Researcher: The target is an autotransporter outer membrane beta-barrel domain-containing protein from Campylobacter pinnipediorum: KTKNKLDRMSNNAKFNSTFADIAVDYGYVFQADEDTFVKPIVGLNYSYIKNNEFSERGGLLPIKSDSVTSKSLVAKAGIELRKYVANSNFFYITPAVERELYKQIDDSKINFIGSTNKIVFNADKKKKTYATVSTGADFKLSEALRLNINFGAKTRSKEKYYNGNIGLKYSF

The starting nanobody, numbered sequentially along its chain, is: QVQLQESGGGLVQPGGSLRLSCAASGTDFGLDYAGWYRQAPGKERELVASILEGDQLNYAESVEGRFTISRDNVKNTLYLQMNSLKPEDTAMYYCRDFPSGSWGQGTQVTVSS

Predicted starting complex, target first:
Amino acid sequence: KTKNKLDRMSNNAKFNSTFADIAVDYGYVFQADEDTFVKPIVGLNYSYIKNNEFSERGGLLPIKSDSVTSKSLVAKAGIELRKYVANSNFFYITPAVERELYKQIDDSKINFIGSTNKIVFNADKKKKTYATVSTGADFKLSEALRLNINFGAKTRSKEKYYNGNIGLKYSF
Amino acid sequence: QVQLQESGGGLVQPGGSLRLSCAASGTDFGLDYAGWYRQAPGKERELVASILEGDQLNYAESVEGRFTISRDNVKNTLYLQMNSLKPEDTAMYYCRDFPSGSWGQGTQVTVSS
């Protein structure tokens, strides 16, 4: 909460979150060429998130927020294409589809301290399907050092997400 | 530089057995994706067996059930156990490290009565 110019009017709150995540993937590699590999992949991912309830203390309009639990089961199916070039360098691209098979997410329920009226922010409970793609390159810089560059995109109707990562791996 | 050296070839009677070895040096990644090829006189080099991600094993139809590919990552060595050998298996046998594209120099296998 934003403090005003009088410190005793500031709002304070404390909250905790619990996370659990379990994923199982299976892939089978086909060799399409001496340096080209195709790997169909399927997987399941179960996620559990709980944000515990909290109450604000002090300030002008303190609030109480009920606990929120989210559970989801997501299926994934995709195909990785990987091509090796000289010196163990490789490029890859992995188009995939992700589908929410099960989704339970609590609405957010908030009330001002001293009021019995609750404000409810409804969570989006629809099971969604996304198309995804991940692509990148992996370079051997030395006997012990590799550089990875990865880009990803995830989309559905009017939702688009992008990411990029650069990584170094040292093996000793 | 990945360096591969095959050994274990030789002359054997039909129905006999041989075990080929391919020692790798020059990389930590030399045999993660790897395989054995063979080339008979006048023929193109063909894949005989491969070992891929997660110890996924693949064999040519002509050798399935008779040949076994394996590896020892501590020794950085790829193996090909060849049983029930036939005259048709006579060829120069090569190992290959797929990530680097490196080949060994080959070891001759001759199956003759």

Modeller: All structures and outcomes here are computed predictions, with no binding measurements behind them.

Researcher: The first round is N58Q/S100R. The binder's N58, in CDR2, grazes target Y28, and its S100, in CDR3, grazes target S88. What does the pair do to the strength of the complex?

Modeller: It is predicted to weaken it greatly, so the starting design remains the parent sequence. No reliable pose emerges. The longer side chains may be hard to accommodate, but neither can be blamed alone.

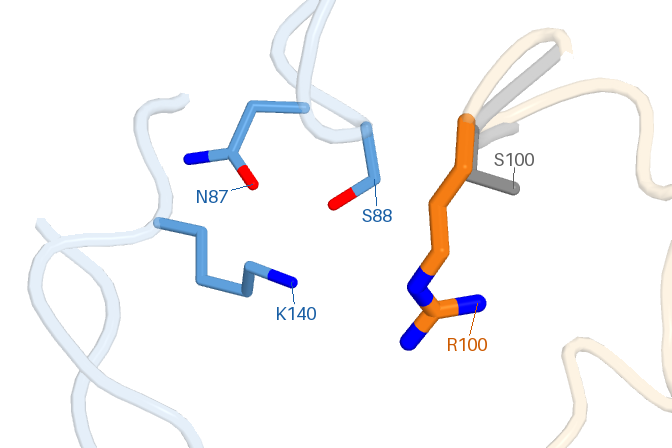
S100R, with the old side chain gray, the new one orange and target residues N87, S88 and K140 blue. Dashes in these pictures mark polar contacts in a single prediction; a bond that most other predictions lack is treated as absent in the text.

Researcher: G101, in CDR3, has no steady contact with the target. Would the binder bind better or worse after G101K?

Modeller: Better, by prediction, and G101K joins the parent sequence. The lysine lies against target D35 and forms a salt bridge with it, a charge pairing that probably explains the gain. Elsewhere, binder D28 and F29 pick up target E143 and S171 respectively, while binder R96 loses its packing against target E34.

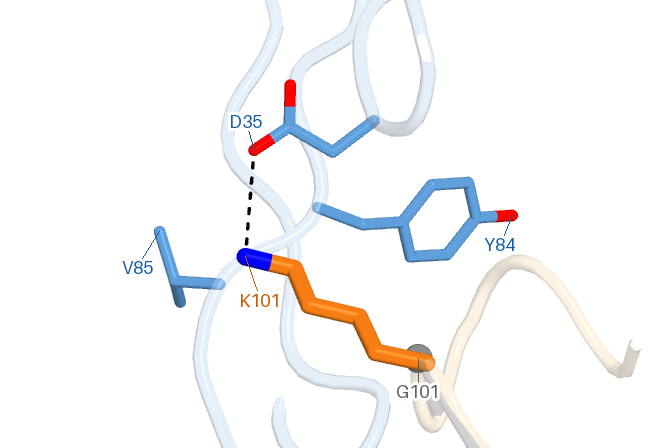
G101K with target D35, Y84 and V85.

Researcher: F29, in CDR1, rests on target R146, K169 and S171, and F98, in CDR3, on target Q31 and F37. Does the F29S/F98Y variant hold on more tightly?

Modeller: Seemingly not; its modelled grip loosens sharply, and the pair is dropped. Y98 keeps the same partners, whereas S29 has no lasting contact. Losing the ring at 29 is the likelier cause, though this round doesn't isolate it.

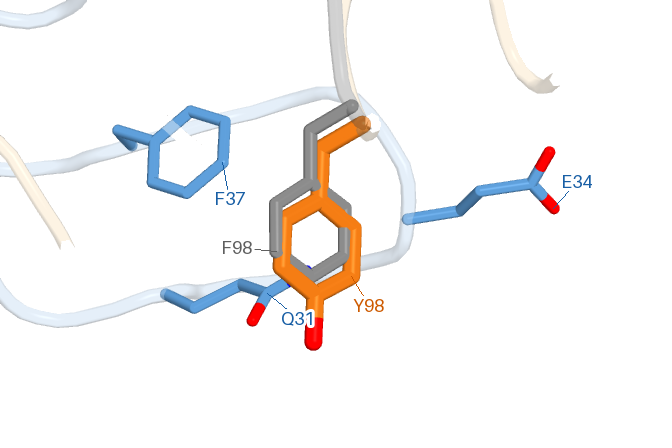
F98Y with target Q31, E34 and F37.

Researcher: R96, in CDR3, forms a salt bridge with target E34. Gain, loss or no change from R96Y?

Modeller: A large predicted loss, so arginine stays. The neutral tyrosine only brushes E34, which suggests that this acidic residue needs a positive partner. Binder Y33 gains target Y84, but binder D28 comes away from target E143, and binder F29 from target K169.

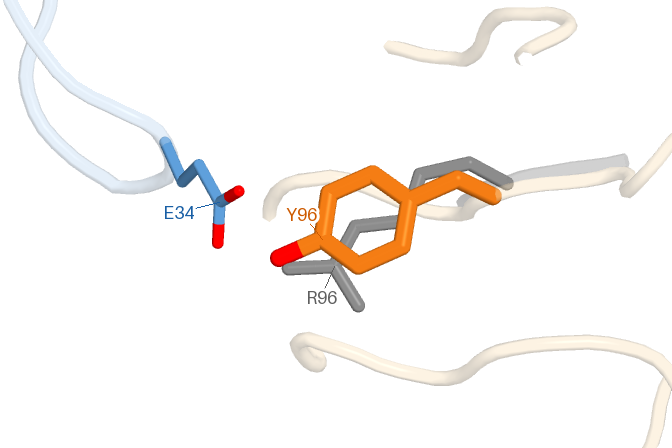
R96Y with target E34.

Researcher: Y33, in CDR1, sits against target F37. What does Y33F do to the strength of the complex?

Modeller: It weakens it in the prediction, and tyrosine is retained. F33 still meets F37 and adds target Y84, but binder D28 loses target E143, and binder F29 loses target R146 and K169. The hydroxyl may help position CDR1, although it has no evident hydrogen bond to the target.

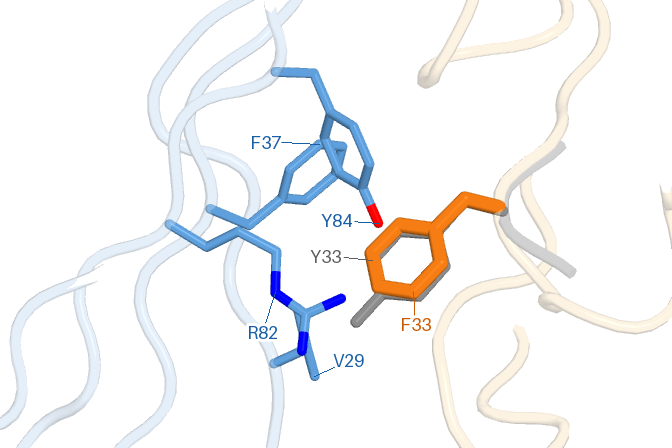
Y33F with target V29, F37, R82 and Y84.

Researcher: Back to F98, which lies against target Q31 and F37. Would the binder bind better or worse after F98L?

Modeller: Much worse, the prediction suggests, and the parent sequence stands. The variant has no dependable pose. Leucine is still hydrophobic, so I infer that this patch prefers a broad aromatic face.

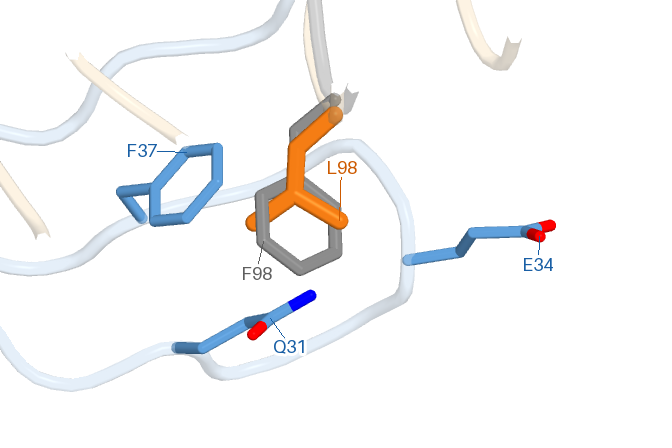
F98L with target Q31, E34 and F37.

Researcher: Y33R/S100T replaces the ring touching target F37 and the serine skimming target S88. Does this variant hold on more tightly?

Modeller: Seemingly not; its predicted grip loosens, and neither mutation is kept. T100 still skims S88. R33 packs against target Y84 instead of F37 and sits close to target R82, while binder F29 loses target S171. Repulsion between the arginines is plausible, but the threonine could contribute too.

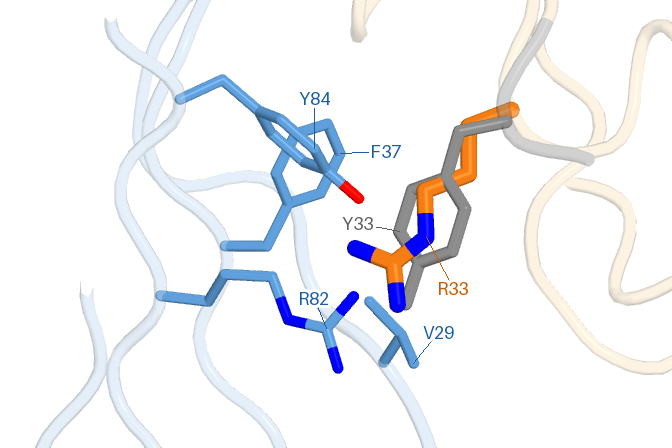
Y33R with target V29, F37, R82 and Y84.

Researcher: Y33 contacts target F37, and E53, in CDR2, makes a salt bridge with target K39. Gain, loss or no change from Y33W/E53V?

Modeller: A heavy computed loss, so both are discarded. There is no trustworthy pose to inspect. Valine cannot pair with the lysine's charge, and tryptophan may be too bulky; either or both could be responsible.

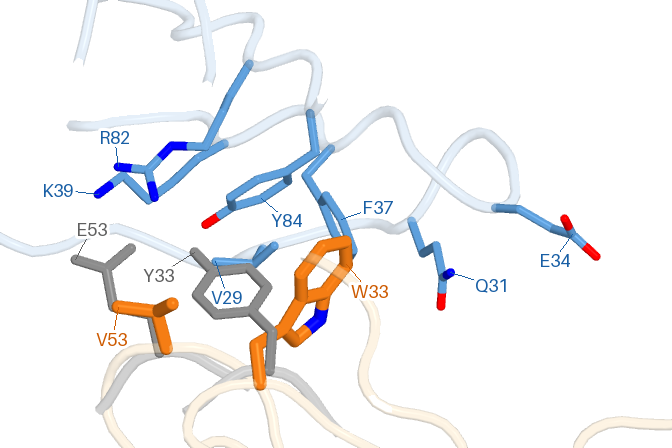
Y33W/E53V laid onto the earlier design's pose, with target residues including F37, K39, R82 and Y84.

Researcher: P99, in CDR3, nestles against target Y84 and S88, with a backbone-to-backbone hydrogen bond to S88. What does P99Y do to the strength of the complex?

Modeller: It is expected to weaken it severely, and proline stays. The binder can no longer be placed with confidence. Proline restricts the backbone, so it may hold CDR3 in a shape that suits this surface.

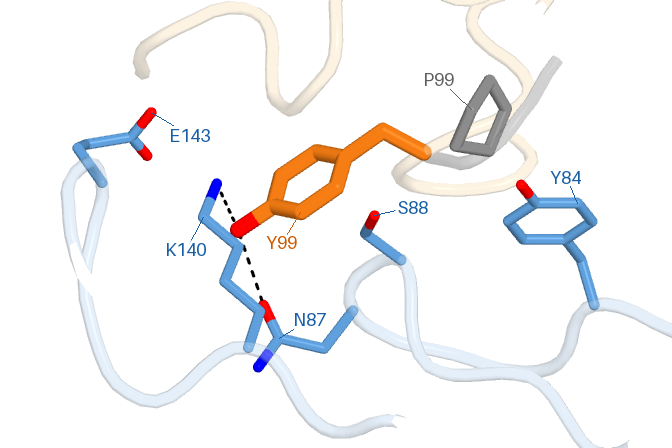
P99Y with target Y84, N87, S88, K140 and E143.

Researcher: N58 makes only glancing contact with target Y28. Would the binder bind better or worse after N58S?

Modeller: Neither; predicted binding is similar, and the parent sequence keeps N58. Serine has no steady target contact, which suggests that the light touch on Y28 contributes little.

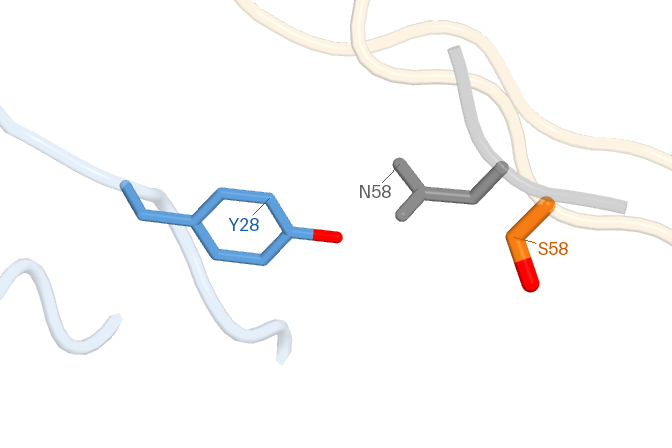
N58S with target Y28.

Researcher: P99V puts a small, branched side chain where proline meets target Y84 and S88. Does this variant hold on more tightly?

Modeller: Seemingly not; its computed grip is far looser, and it is set aside. No convincing pose appears. Valine is near proline in size, so a compact hydrophobic group apparently isn't enough, and backbone geometry may matter more.

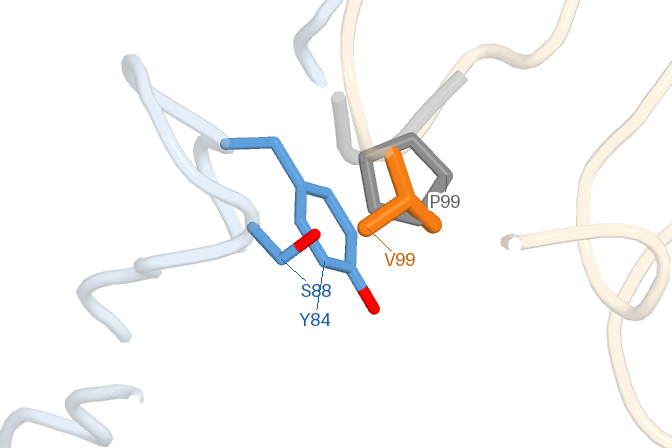
P99V with target Y84 and S88.

Researcher: L52, in CDR2, leans on target V29, and P99 on target Y84 and S88. Gain, loss or no change from L52E/P99E?

Modeller: A large loss in the prediction, leaving the parent sequence unchanged. The pose is unresolved. Both mutations put charge where nonpolar side chains pack, which could be costly, but their effects can't be separated.

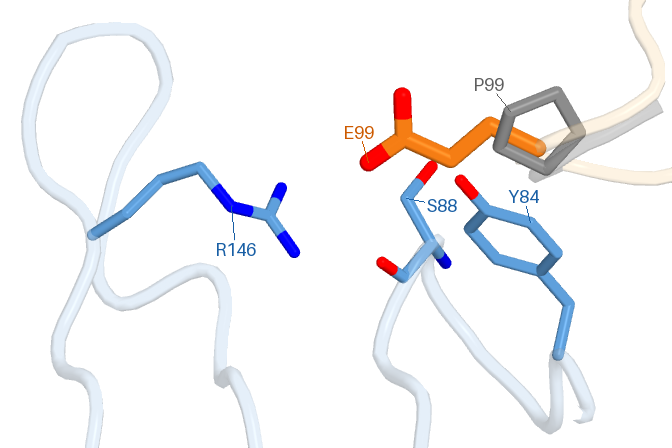
P99E laid onto the earlier design's pose, with target Y84, S88 and R146.

Researcher: L52Y/F98Y changes the leucine on target V29 and the phenylalanine on target Q31 and F37. What does it do to the strength of the complex?

Modeller: It strengthens the modelled complex, and both mutations enter the parent sequence. Y52 keeps target V29, reaches target Q31 and F37, and hydrogen-bonds to Q31, while Y98 retains the old ring's partners. That points to Y52, with its larger surface and polar tip, though neither mutation is tested alone.

CDR1 also shifts. Binder D28 trades packing on target E143 for K140 and gains a salt bridge with target R146. Binder F29 exchanges target K169 for F90, and binder G26 loses its backbone hydrogen bond to target K140.

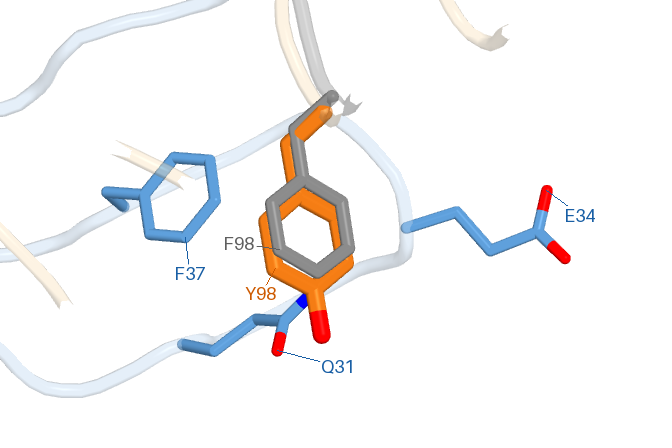
F98Y with target Q31, E34 and F37.

Researcher: L57, in CDR2, has no persistent contact with the target. Would the binder bind better or worse after L57T?

Modeller: Better, according to the prediction, so L57T is carried forward. Threonine has no steady contact either. Binder G26 regains its hydrogen bond to target K140, and binder D28 forms a backbone-to-backbone hydrogen bond with target E143, despite their like charges being close. D28 also gives up its packing on K140 and its salt bridges with target K140 and R146. The effect may be indirect; these mixed changes don't clearly explain it.

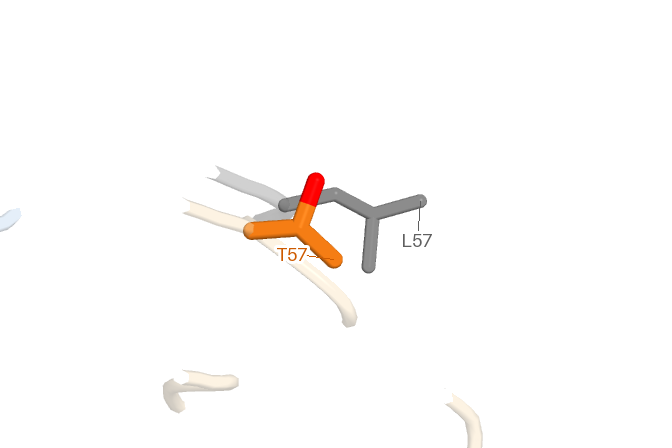
L57T, with no target residue close enough to be drawn.

Researcher: Y52 now spans target V29, Q31 and F37 and hydrogen-bonds to Q31. Does the Y52H variant hold on more tightly?

Modeller: Seemingly not; its predicted grip slackens greatly, so tyrosine stays. Histidine reaches only V29, and binder E53 stops packing against that residue. Like the earlier leucine, histidine misses Q31 and F37, supporting the idea that tyrosine's reach and hydroxyl matter here.

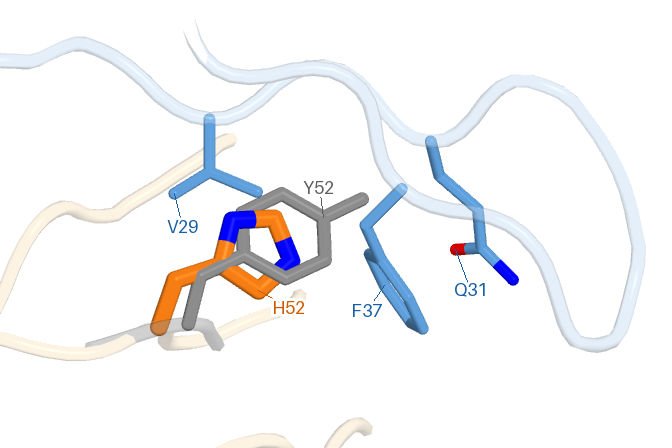
Y52H with target V29, Q31 and F37.

Researcher: S50, in CDR2, lightly touches target Q31. Gain, loss or no change from S50G?

Modeller: A predicted loss, and serine is kept. Glycine makes no stable contact, and binder Y52 no longer packs against Q31. Serine may support that tyrosine, or glycine may make the local backbone too flexible.

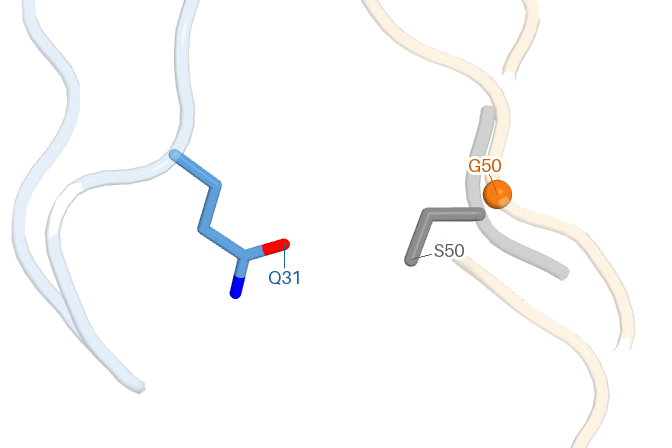
S50G with target Q31.

Researcher: P99 still rests on target Y84 and S88, with its backbone hydrogen bond to S88. What does P99L do to the strength of the complex?

Modeller: It weakens the predicted complex, so proline remains. Leucine keeps both packing partners and adds target F90 and R146, but the bond to S88 disappears. So do the backbone hydrogen bonds from binder G26 and D28 to target K140 and E143.

Meanwhile, binder Y33 gains target V29 and Y84, binder Y98 hydrogen-bonds to target Q31, and binder E53 moves clear of the like-charged target E80. These gains apparently cannot make up for the backbone fit that proline provides.

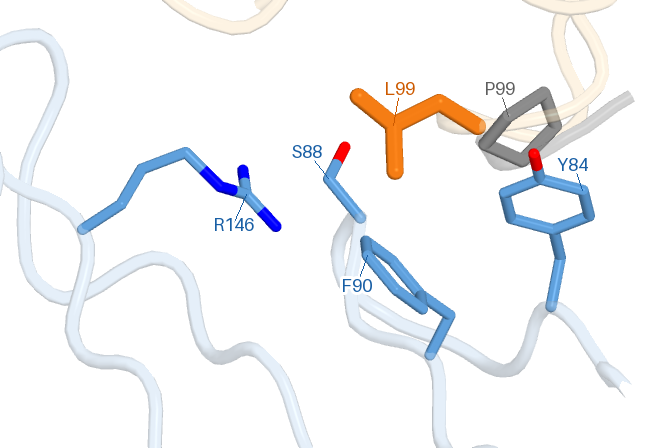
P99L with target Y84, S88, F90 and R146.

Researcher: Which design comes out best overall?

Modeller: The one carrying L52Y/L57T/F98Y/G101K, which is predicted to bind far better than the start and has a confidently modelled interface: QVQLQESGGGLVQPGGSLRLSCAASGTDFGLDYAGWYRQAPGKERELVASIYEGDQTNYAESVEGRFTISRDNVKNTLYLQMNSLKPEDTAMYYCRDYPSKSWGQGTQVTVSS

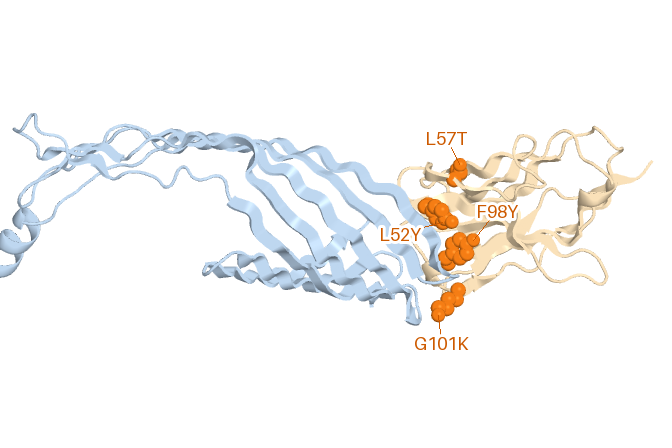
The whole final complex, with the target pale blue, the binder pale orange and the side chains that differ from the start as orange spheres.

Researcher: What does this target want from a binder?

Modeller: The predictions favor aromatic side chains over the target's strand residues V29, Q31 and F37. That means tyrosine at binder positions 33 and 52, and a ring at 98, where the best design also has tyrosine. Binder S50 seems to support this cluster, and binder Q56 hydrogen-bonds to the backbone of target V29, though no mutation tests it.

Around that patch, they favor complementary charges: binder R96 for target E34, binder K101 for target D35 and, less certainly, binder E53 for target K39. They also favor proline at 99 against target Y84 and S88, and probably phenylalanine at 29, lying on target E143 to R146, K169 and S171, with the backbone hydrogen bonds of binder G26 and D28 nearby. Threonine at 57 helps for reasons that remain unclear.

The modelled losses argue against replacing P99, removing the charge at 96, shrinking the aromatic side chains or putting glycine at 50. Paired mutations add a more tentative warning against positive charge near target R82 and negative charge at binder positions 52 and 99. Extra packing is not expected to help if it costs the backbone its fit.